# Fitting a minibinder to the helical face of a hemerythrin-like protein

A tryptophan sits among the helices of this site, with small and aliphatic side chains around it and a charged stretch alongside. It belongs to our target, a hemerythrin-like domain-containing protein from Oxalobacteraceae. The structures and binding outcomes here are all predictions, with no affinity measurements behind them.

Target sequence: MQAVKWSPEMSVGVAAMDDAHRALLEELSRLGAAPDDQFATGFLALIAAVERDFRNEEELMEQIDFPALRCHREQHARALSGLHHVAPRVMRGDLAAGREAAKLLPQWFLVHLSTMDVALAAALDAAGLLTQ

Starting minibinder, 72 residues: MKREKIIEIIDVQFRFYYFFFGDDFGDDDEDEEKEAFEAFKDFLEFLHKFFGVNPEEFIEAIREYVREKRQQ

The two are predicted to dock like this:
């Protein structure tokens, strides 16, 4: 099974963001390894974890009036909309669709992290809100 | 930003779009397609503003990406 694992190069320098990103990647790894009879439940748990991470990031962006808030939120919405589009298929037993989504999402996440989240972390640093 | 990275970004965004919203069978919502294109356009503007990738670099990367996919 091909999984994206957390590595120090993924750090954006904001502990709260790094912790959430690591937890999300661990959830994705668990889902990729889940047997078929546990996959649908795991898929829904993944969606909840993604929603939580995105909500927390959007709150940070609002707190500092981040200039790219709209664009960042749009990318979050596209990812969630995609997952919600697949979820009914997984619940009907189309696990292949869910497993493909679980392979693609980490790749999307790395691009998102290395672009949009890096920009957010830099803005948080400039605003003096870097915390552990 | 290196052209190789720009192509990677384009590939991931397009594969994400095609898998989650696209339909190999053509049954998707036109409004969803429009929203996805607008989000992609806004993302490119973000990369220009925050990472200095100019529009010409995106166009060149897209052309190279399309050429590579046509050869598969």
């Amino acid at each position: 099974m091909q999984a994206v694992k957390w590595s120090p190069e993924m750090s954006v320098g904001v502990a709260a963001m790094d912790d959430a990103h690591r937890a999300l990647l661990e959830e994705l790894s668990r889902l990729g390894a889940a047997p078929d009879d546990q996959f649908a439940t795991g898929f829904l748990a993944l969606i909840a974890a993604v929603e939580r991470d995105f909500r927390n990031e959007e709150e940070l962006m609002e707190q500092i009036d981040f200039p790219a808030l709209r664009c960042h939120r749009e990318q979050h919405a596209r990812a969630l909309s995609g997952l919600h589009h697949v979820a009914p298929r997984v619940m009907r037993g189309d696990l292949a669709a869910g497993r493909e989504a679980a392979k693609l999402l980490p790749q999307w996440f790395l691009v998102h992290l290395s672009t949009m989240d890096v920009a957010l972390a830099a803005a948080l640093d400039a605003a003096g809100l870097l915390t552990q | 930003m290196k052209r190789e990275k720009i192509i990677e970004i384009i590939d991931v965004q397009f594969r994400f779009y095609y898998f989650f919203f696209g339909d190999d069978f053509g049954d998707d919502d036109e409004d969803e397609e429009k929203e996805a294109f607008e989000a992609f356009k806004d993302f490119l503007e973000f990369l220009h503003k925050f990472f200095g990738v100019n529009p010409e670099e995106f166009i060149e990367a897209i052309r190279e990406y399309v050429r590579e996919k046509r050869q598969q």

The binder's first helix lays Val12 and Phe16 against that tryptophan, Trp108, while Phe19, Phe20 and Phe21 cover the target around Gly82 and Ala101. Its second helix passes the target's Glu74 and Arg78, then sets Phe43 and Phe46 against target Thr115 and Met116. Each variant is made from the incumbent, the best design so far.

## Variant 1

The F16Y, F21K and E35K swaps seem to hurt predicted binding. Tyr16 keeps hold of target Trp108 and hydrogen-bonds to the Ala79 backbone, but Lys21 gives up the packing on Ser81 and Gly82. Reversing the charge at position 35 also removes a salt bridge to target Arg78. These losses probably outweigh the new bond.

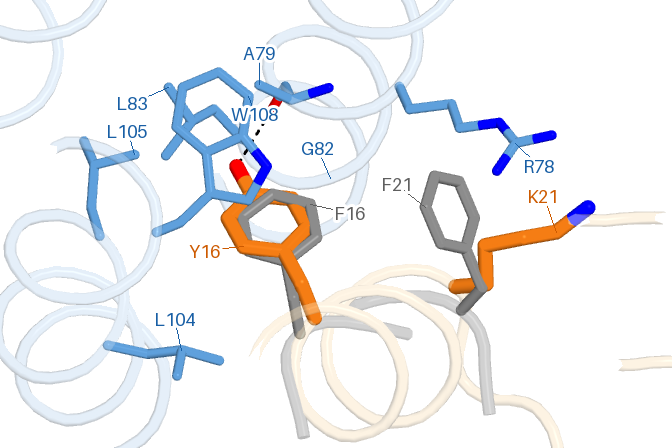
F16Y and F21K, with old side chains in gray, new ones in orange, and target residues including Ala79, Gly82 and Trp108 in blue. Throughout, dashed lines are the polar contacts of just the one model drawn; some don't hold up in repeat predictions, and the text doesn't count them.

## Variant 2

What F16T, F46V and L47N do, basically, is sharply reduce predicted binding. The original residues cover target Trp108, Thr115 and Met116, and without them the binder cannot be placed reliably. Stripping hydrophobic bulk from both helices at once is the likely cause.

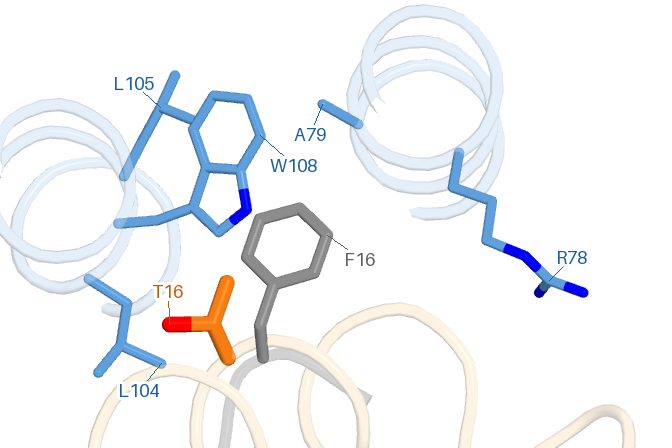
F16T beside target Ala79, Leu104, Leu105 and Trp108.

## Variant 3

Together, D42P and F43M push modelled binding downward. Proline removes a negative charge near target Glu74 but only grazes the surface. Where Phe43 spans target Gln75, Val111, Thr115 and Met116, methionine reaches just Met116, and the salt bridge to Arg78 goes too. In this setting, the second helix appears less well seated.

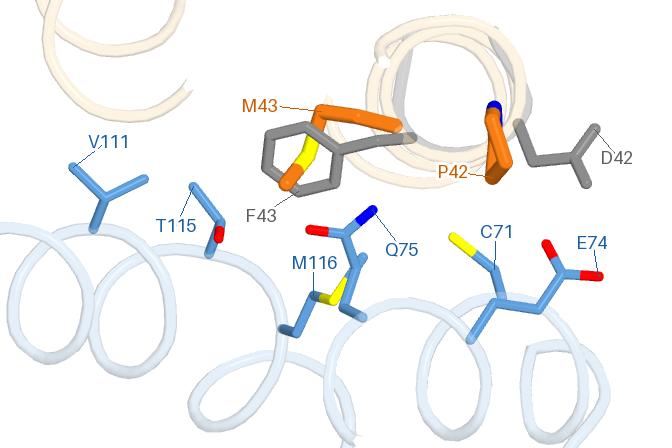
F43M and D42P with target Glu74, Gln75, Thr115 and Met116.

## Variant 4

There is reason to expect that I9H, V12S and F46D make binding much weaker. No dependable pose emerges, so we have only the old contacts to read. Polar groups replace the hydrophobic cover on target Val111, and a carboxylate is presumably costly to bury against Ala68, Met116 and Ala119.

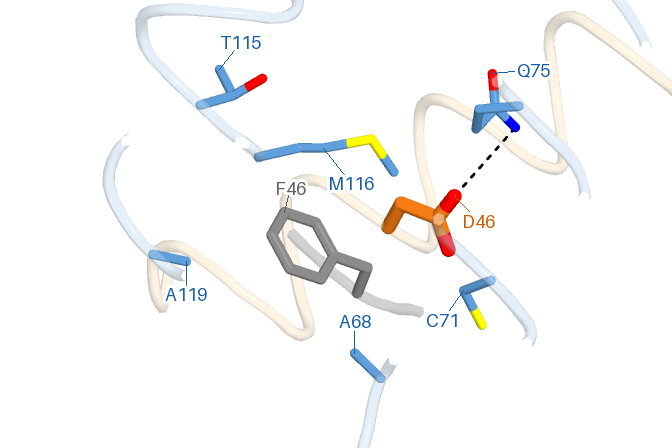
F46D among target Ala68, Thr115, Met116 and Ala119.

## Variant 5

With F21Q and F50L, the binder's predicted affinity falls steeply. In the incumbent, Phe21 lies on target Ser81 and Gly82, and Phe50 on Ala68. Such small residues may need a broad ring to cover them, though the variant's placement is too uncertain to show which swap matters.

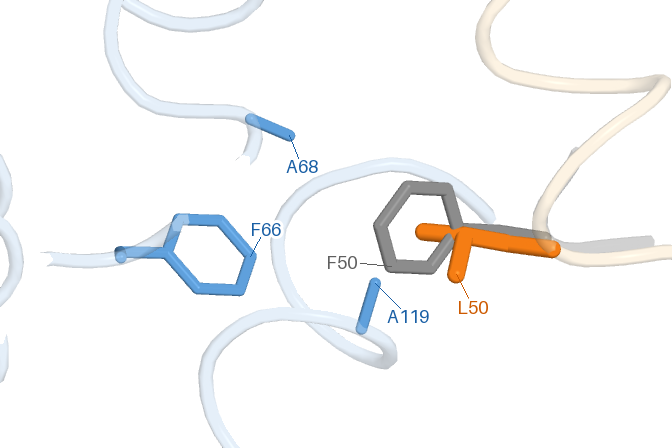
F50L near target Phe66, Ala68 and Ala119.

## Variant 6

The F20Y and F21N swaps seem to hurt badly, and the prediction settles on no convincing complex. Phe20 normally fits among target Gly82, Leu83, Val86 and Ala101, where an added hydroxyl may find neither room nor a partner. Asparagine meanwhile removes the neighbouring ring.

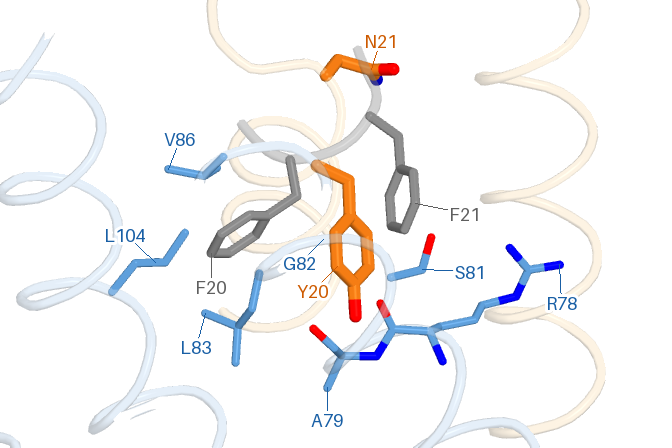
F20Y and F21N with target Ser81, Gly82, Leu83 and Val86.

## Variant 7

What I9M, R15Q and F21Q do is cut expected binding severely. They alter the residues that pack on target Val111, hydrogen-bond to Gln107 and cover Gly82. There is no trustworthy geometry to inspect, but the recurring loss of binder Phe21 makes that swap a suspect.

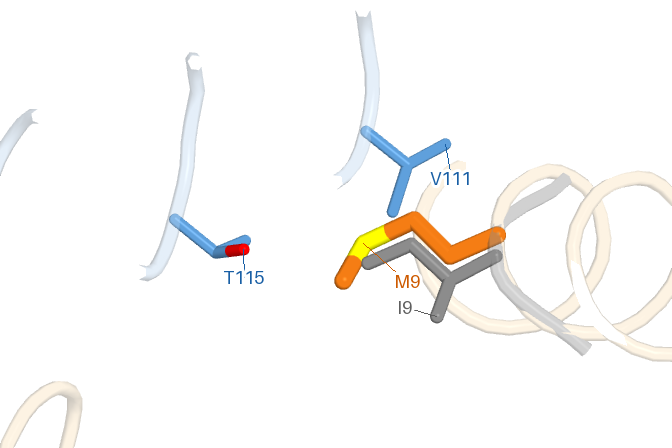
I9M beside target Val111 and Thr115.

## Variant 8

Basically, V12P, A39L and F43M push predicted binding far upward, making this the incumbent. The swapped residues hardly explain it: Pro12 lacks valine's contact with target Trp108, Leu39 only brushes Arg78, and Met43 keeps just Thr115 and Met116.

The interesting change is at binder Gln13, which now packs against target Trp108 and Val111 and hydrogen-bonds to the Trp108 backbone. Proline disrupts helical hydrogen bonding and may reshape the helix enough to bring its neighbour in, but no swap can be credited alone.

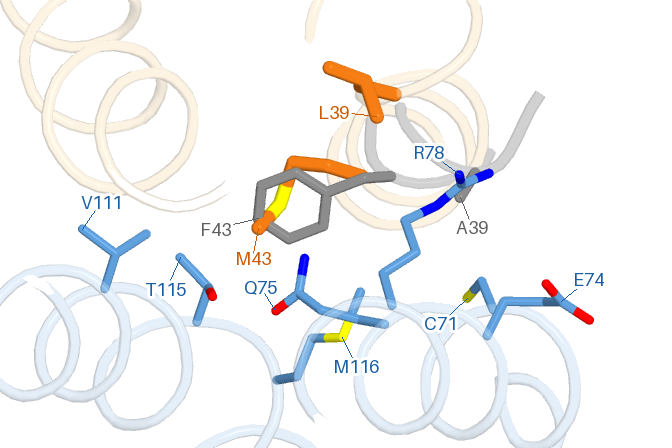
F43M and A39L with target Gln75, Arg78, Thr115 and Met116.

## Variant 9

We can expect F21E and E38D to make binding weaker. Glu21 trades the packing on target Ser81 and Gly82 for a salt bridge to Arg78, while position 38 loses its backbone hydrogen bond with that arginine. Binder Gln13 also loses its bonds to Gln75 and Trp108. The new ion pair apparently cannot compensate.

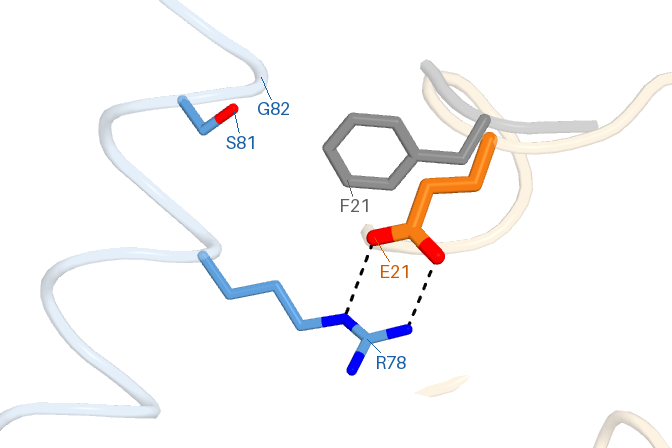
F21E beside target Arg78, Ser81 and Gly82.

## Variant 10

Modified by F20V and F50M, the binder rises in computed affinity, and both swaps are kept. Val20 retains target Gly82 and Val86 but releases Leu83 and Ala101; Met50 retains Phe66 and Ala68 but releases Ala119. Elsewhere, binder Ile9 reaches Thr115 and Asp42 bonds to the Gln75 backbone, so less bulk may let the helices settle differently.

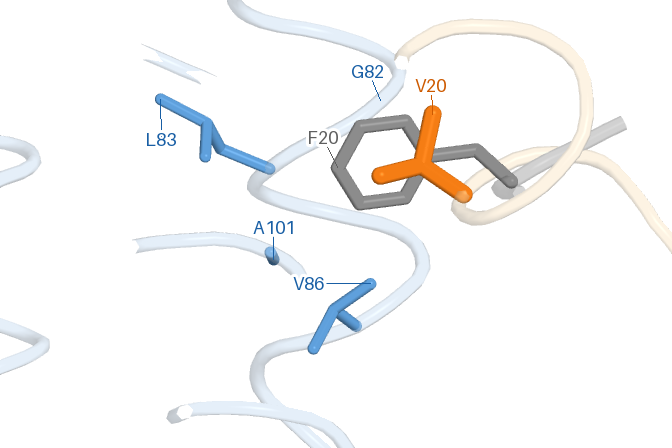
F20V with target Gly82, Leu83, Val86 and Ala101.

## Variant 11

The F21Y and F46I swaps seem to hurt predicted binding a great deal. Tyr21 hydrogen-bonds to target Ser81 and the Arg78 backbone but leaves His85, while Ile46 falls short of Cys71 and Thr115. Added polar bonds look like poor payment for the lost packing.

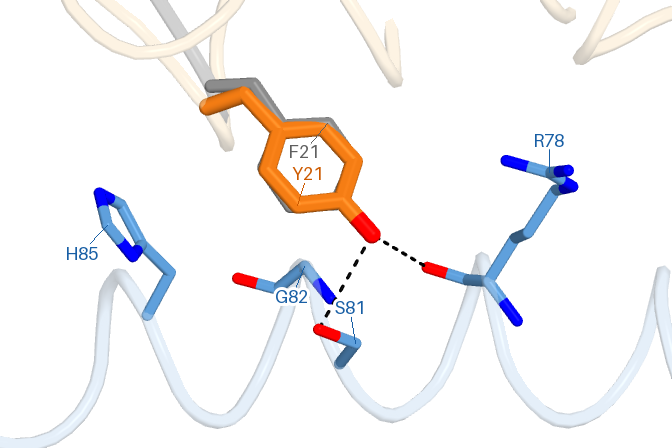
F21Y against target Arg78, Ser81, Gly82 and His85.

## Variant 12

What Q13S, E38H and E45Y do is greatly reduce modelled binding. His38 adds a hydrogen bond to target Arg78 and Tyr45 stays on Cys71, so the clearest damage is at position 13. Serine seems too short to reproduce glutamine's bridge between target Gln75 and the Trp108 backbone.

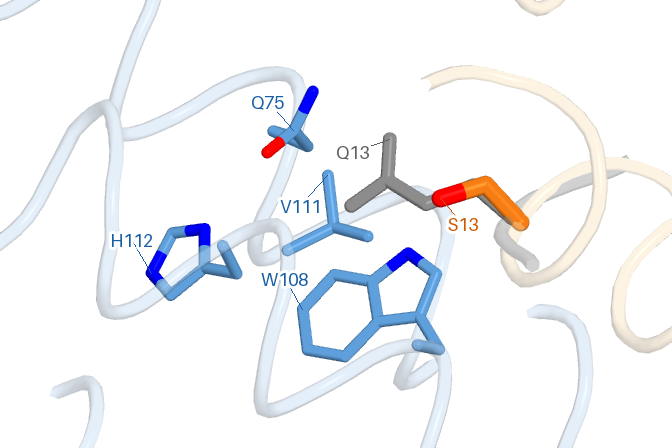
Q13S near target Gln75, Trp108 and Val111.

## Variant 13

F21H and F46W push predicted binding far downward. His21 bonds to the target backbone at Arg78 and Gly82 but loses His85; Trp46 gains Phe66 and a bond to the Thr115 backbone but loses Cys71. Binder Gln13 and Asp42 each lose a bond to target Gln75, suggesting that the new rings disturb the wider fit.

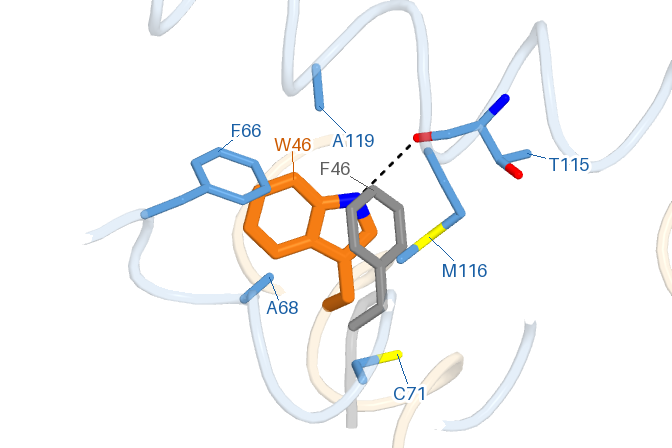
F46W among target Phe66, Ala68, Cys71, Thr115 and Met116.

## Variant 14

There is reason to expect much weaker binding from V20R and F21L. Arg20 exchanges target Val86 for His85, and Leu21 makes no lasting contact where phenylalanine stretches from Arg78 to His85. Hydrophobicity alone appears insufficient at position 21, where reach and flatness probably matter too.

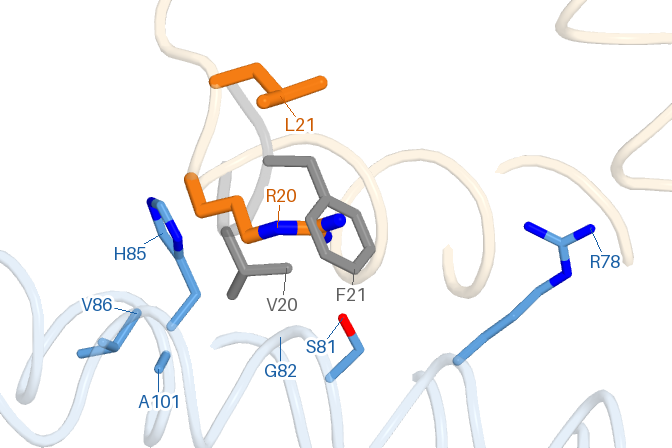
V20R and F21L with target Ser81, Gly82, His85 and Val86.

## Variant 15

With D29E and D42P, predicted affinity rises, and this variant becomes the incumbent. Position 29 has no stable target contact either way. Pro42 gives up aspartate's hydrogen bonds to target Gln75 and salt bridge to Arg78, and nestles against Cys71, Glu74, Gln75 and Arg78. Binder Lys49 also reaches Ala68. The same proline only skims the target in variant 3, so its fit seems to depend on the surrounding sequence.

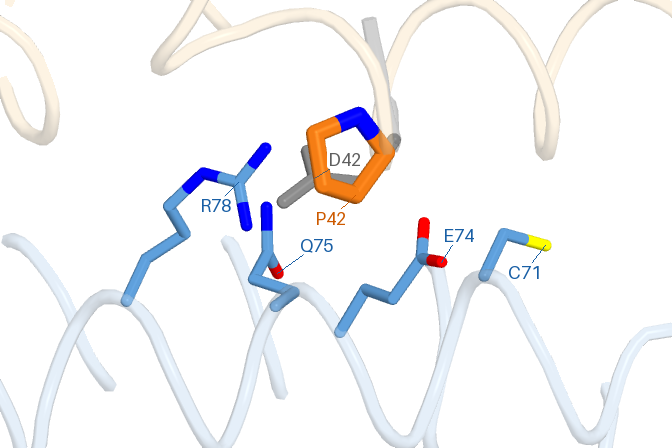
D42P against target Cys71, Glu74, Gln75 and Arg78.

## Variant 16

The E8R and P42K swaps seem to hurt computed binding severely. Position 8 stays marginal beside target Val111. Lys42 keeps Cys71 and Glu74 but loses Gln75 and Arg78, and no salt bridge to Glu74 appears. A long, flexible cation may suit this spot less well than a compact ring.

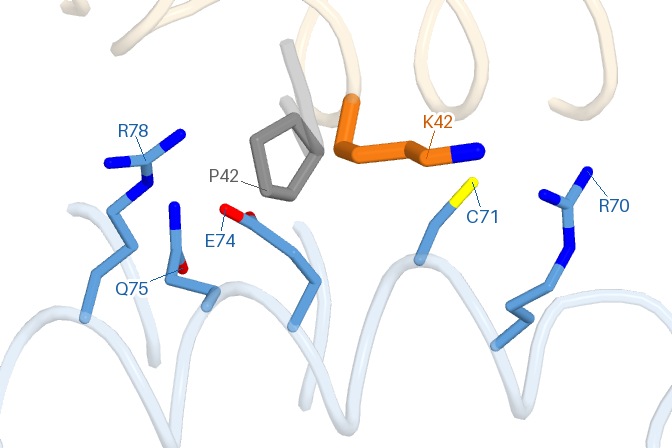
P42K with target Cys71, Glu74, Gln75 and Arg78.

## Variant 17

What P12A, Q13N and M43R do, basically, is reduce predicted binding by a wide margin. Ala12 preserves proline's contacts, but Asn13 manages only a hydrogen bond to target Trp108, and Arg43 leaves Thr115 for Gln75. Binder Pro42 also lifts off Cys71 and Glu74, so both helices seem affected.

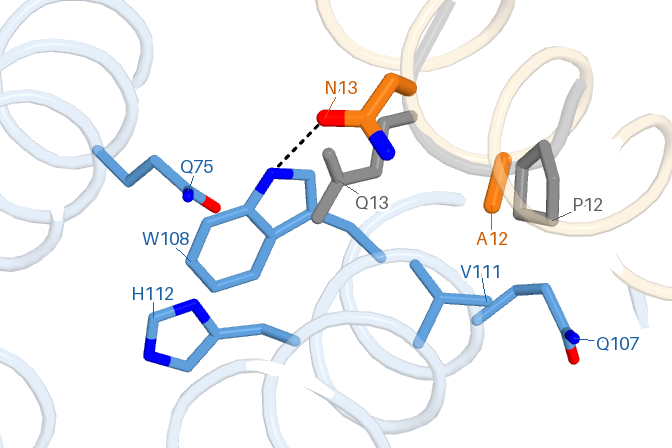
Q13N and P12A near target Gln75, Gln107, Trp108 and Val111.

## Variant 18

P12Y and P42E push expected binding steeply downward. Tyr12 still touches target Gln107 and Val111, while Glu42 gains a salt bridge to Arg78 but brings negative charge close to Glu74. Binder Met43 and Lys49 lose their packing. Repulsion may contribute, though the contacts do not fully explain so large a drop.

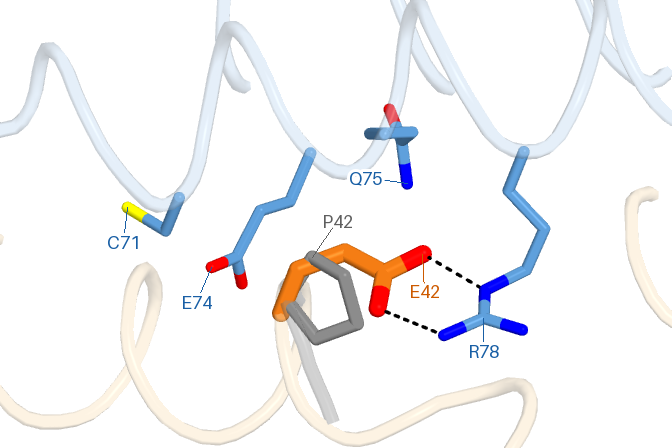
P42E beside target Cys71, Glu74, Gln75 and Arg78.

## Variant 19

There is reason to expect that Q13N and E68R make binding weaker. Binder position 68, on the third helix, stays clear of the target. Asn13 still rests on target Trp108 and Val111 but loses the hydrogen bonds to Gln75 and the Trp108 backbone, probably because it is a methylene too short.

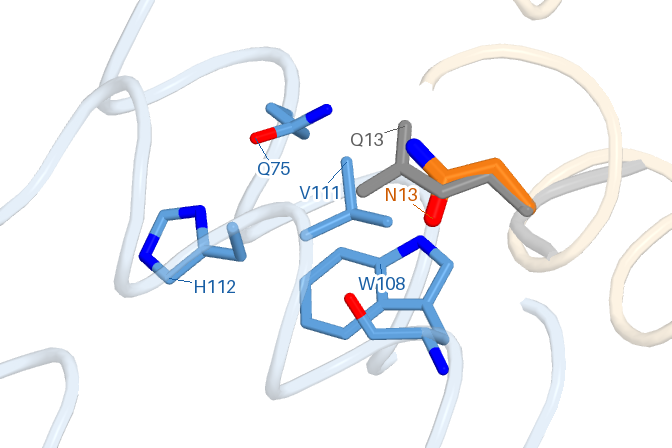
Q13N with target Gln75, Trp108 and Val111.

## The resulting design and what the target asks of it

The best design is variant 15, predicted to bind far better than the start. It carries V12P, F20V, D29E, A39L, D42P, F43M and F50M.

Final sequence: MKREKIIEIIDPQFRFYYFVFGDDFGDDEEDEEKEAFELFKPMLEFLHKMFGVNPEEFIEAIREYVREKRQQ

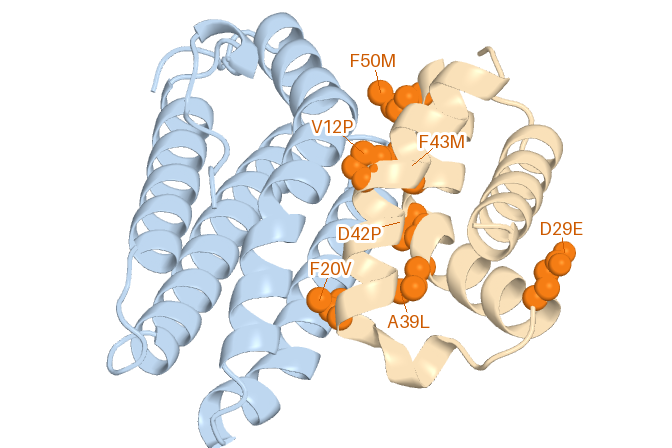
The whole final complex, with the target in pale blue, the binder in pale orange and side chains that differ from the start as orange spheres.

The predictions favor an interface carried by phenylalanines: binder Phe16 beside target Trp108, Phe19 near Ala101, Phe21 across Ser81, Gly82 and His85, and Phe46 among Ala68, Cys71 and Met116. Every variant replacing Phe16, Phe21 or Phe46 fares worse, although each carries other swaps too. At binder position 13 they favor glutamine, long enough to link target Gln75 with the Trp108 backbone.

Around these anchors, the favored binder side chains are compact or pliable: proline at 12 and 42, valine at 20 and methionine at 43 and 50. These are best read as a combination, since Pro42 and Met43 fare worse in the starting background. The predictions argue against shortening Gln13, putting lysine or glutamate at 42 beside the target's Glu74 and Arg78, and trading a well-seated phenylalanine for an extra hydrogen bond or salt bridge.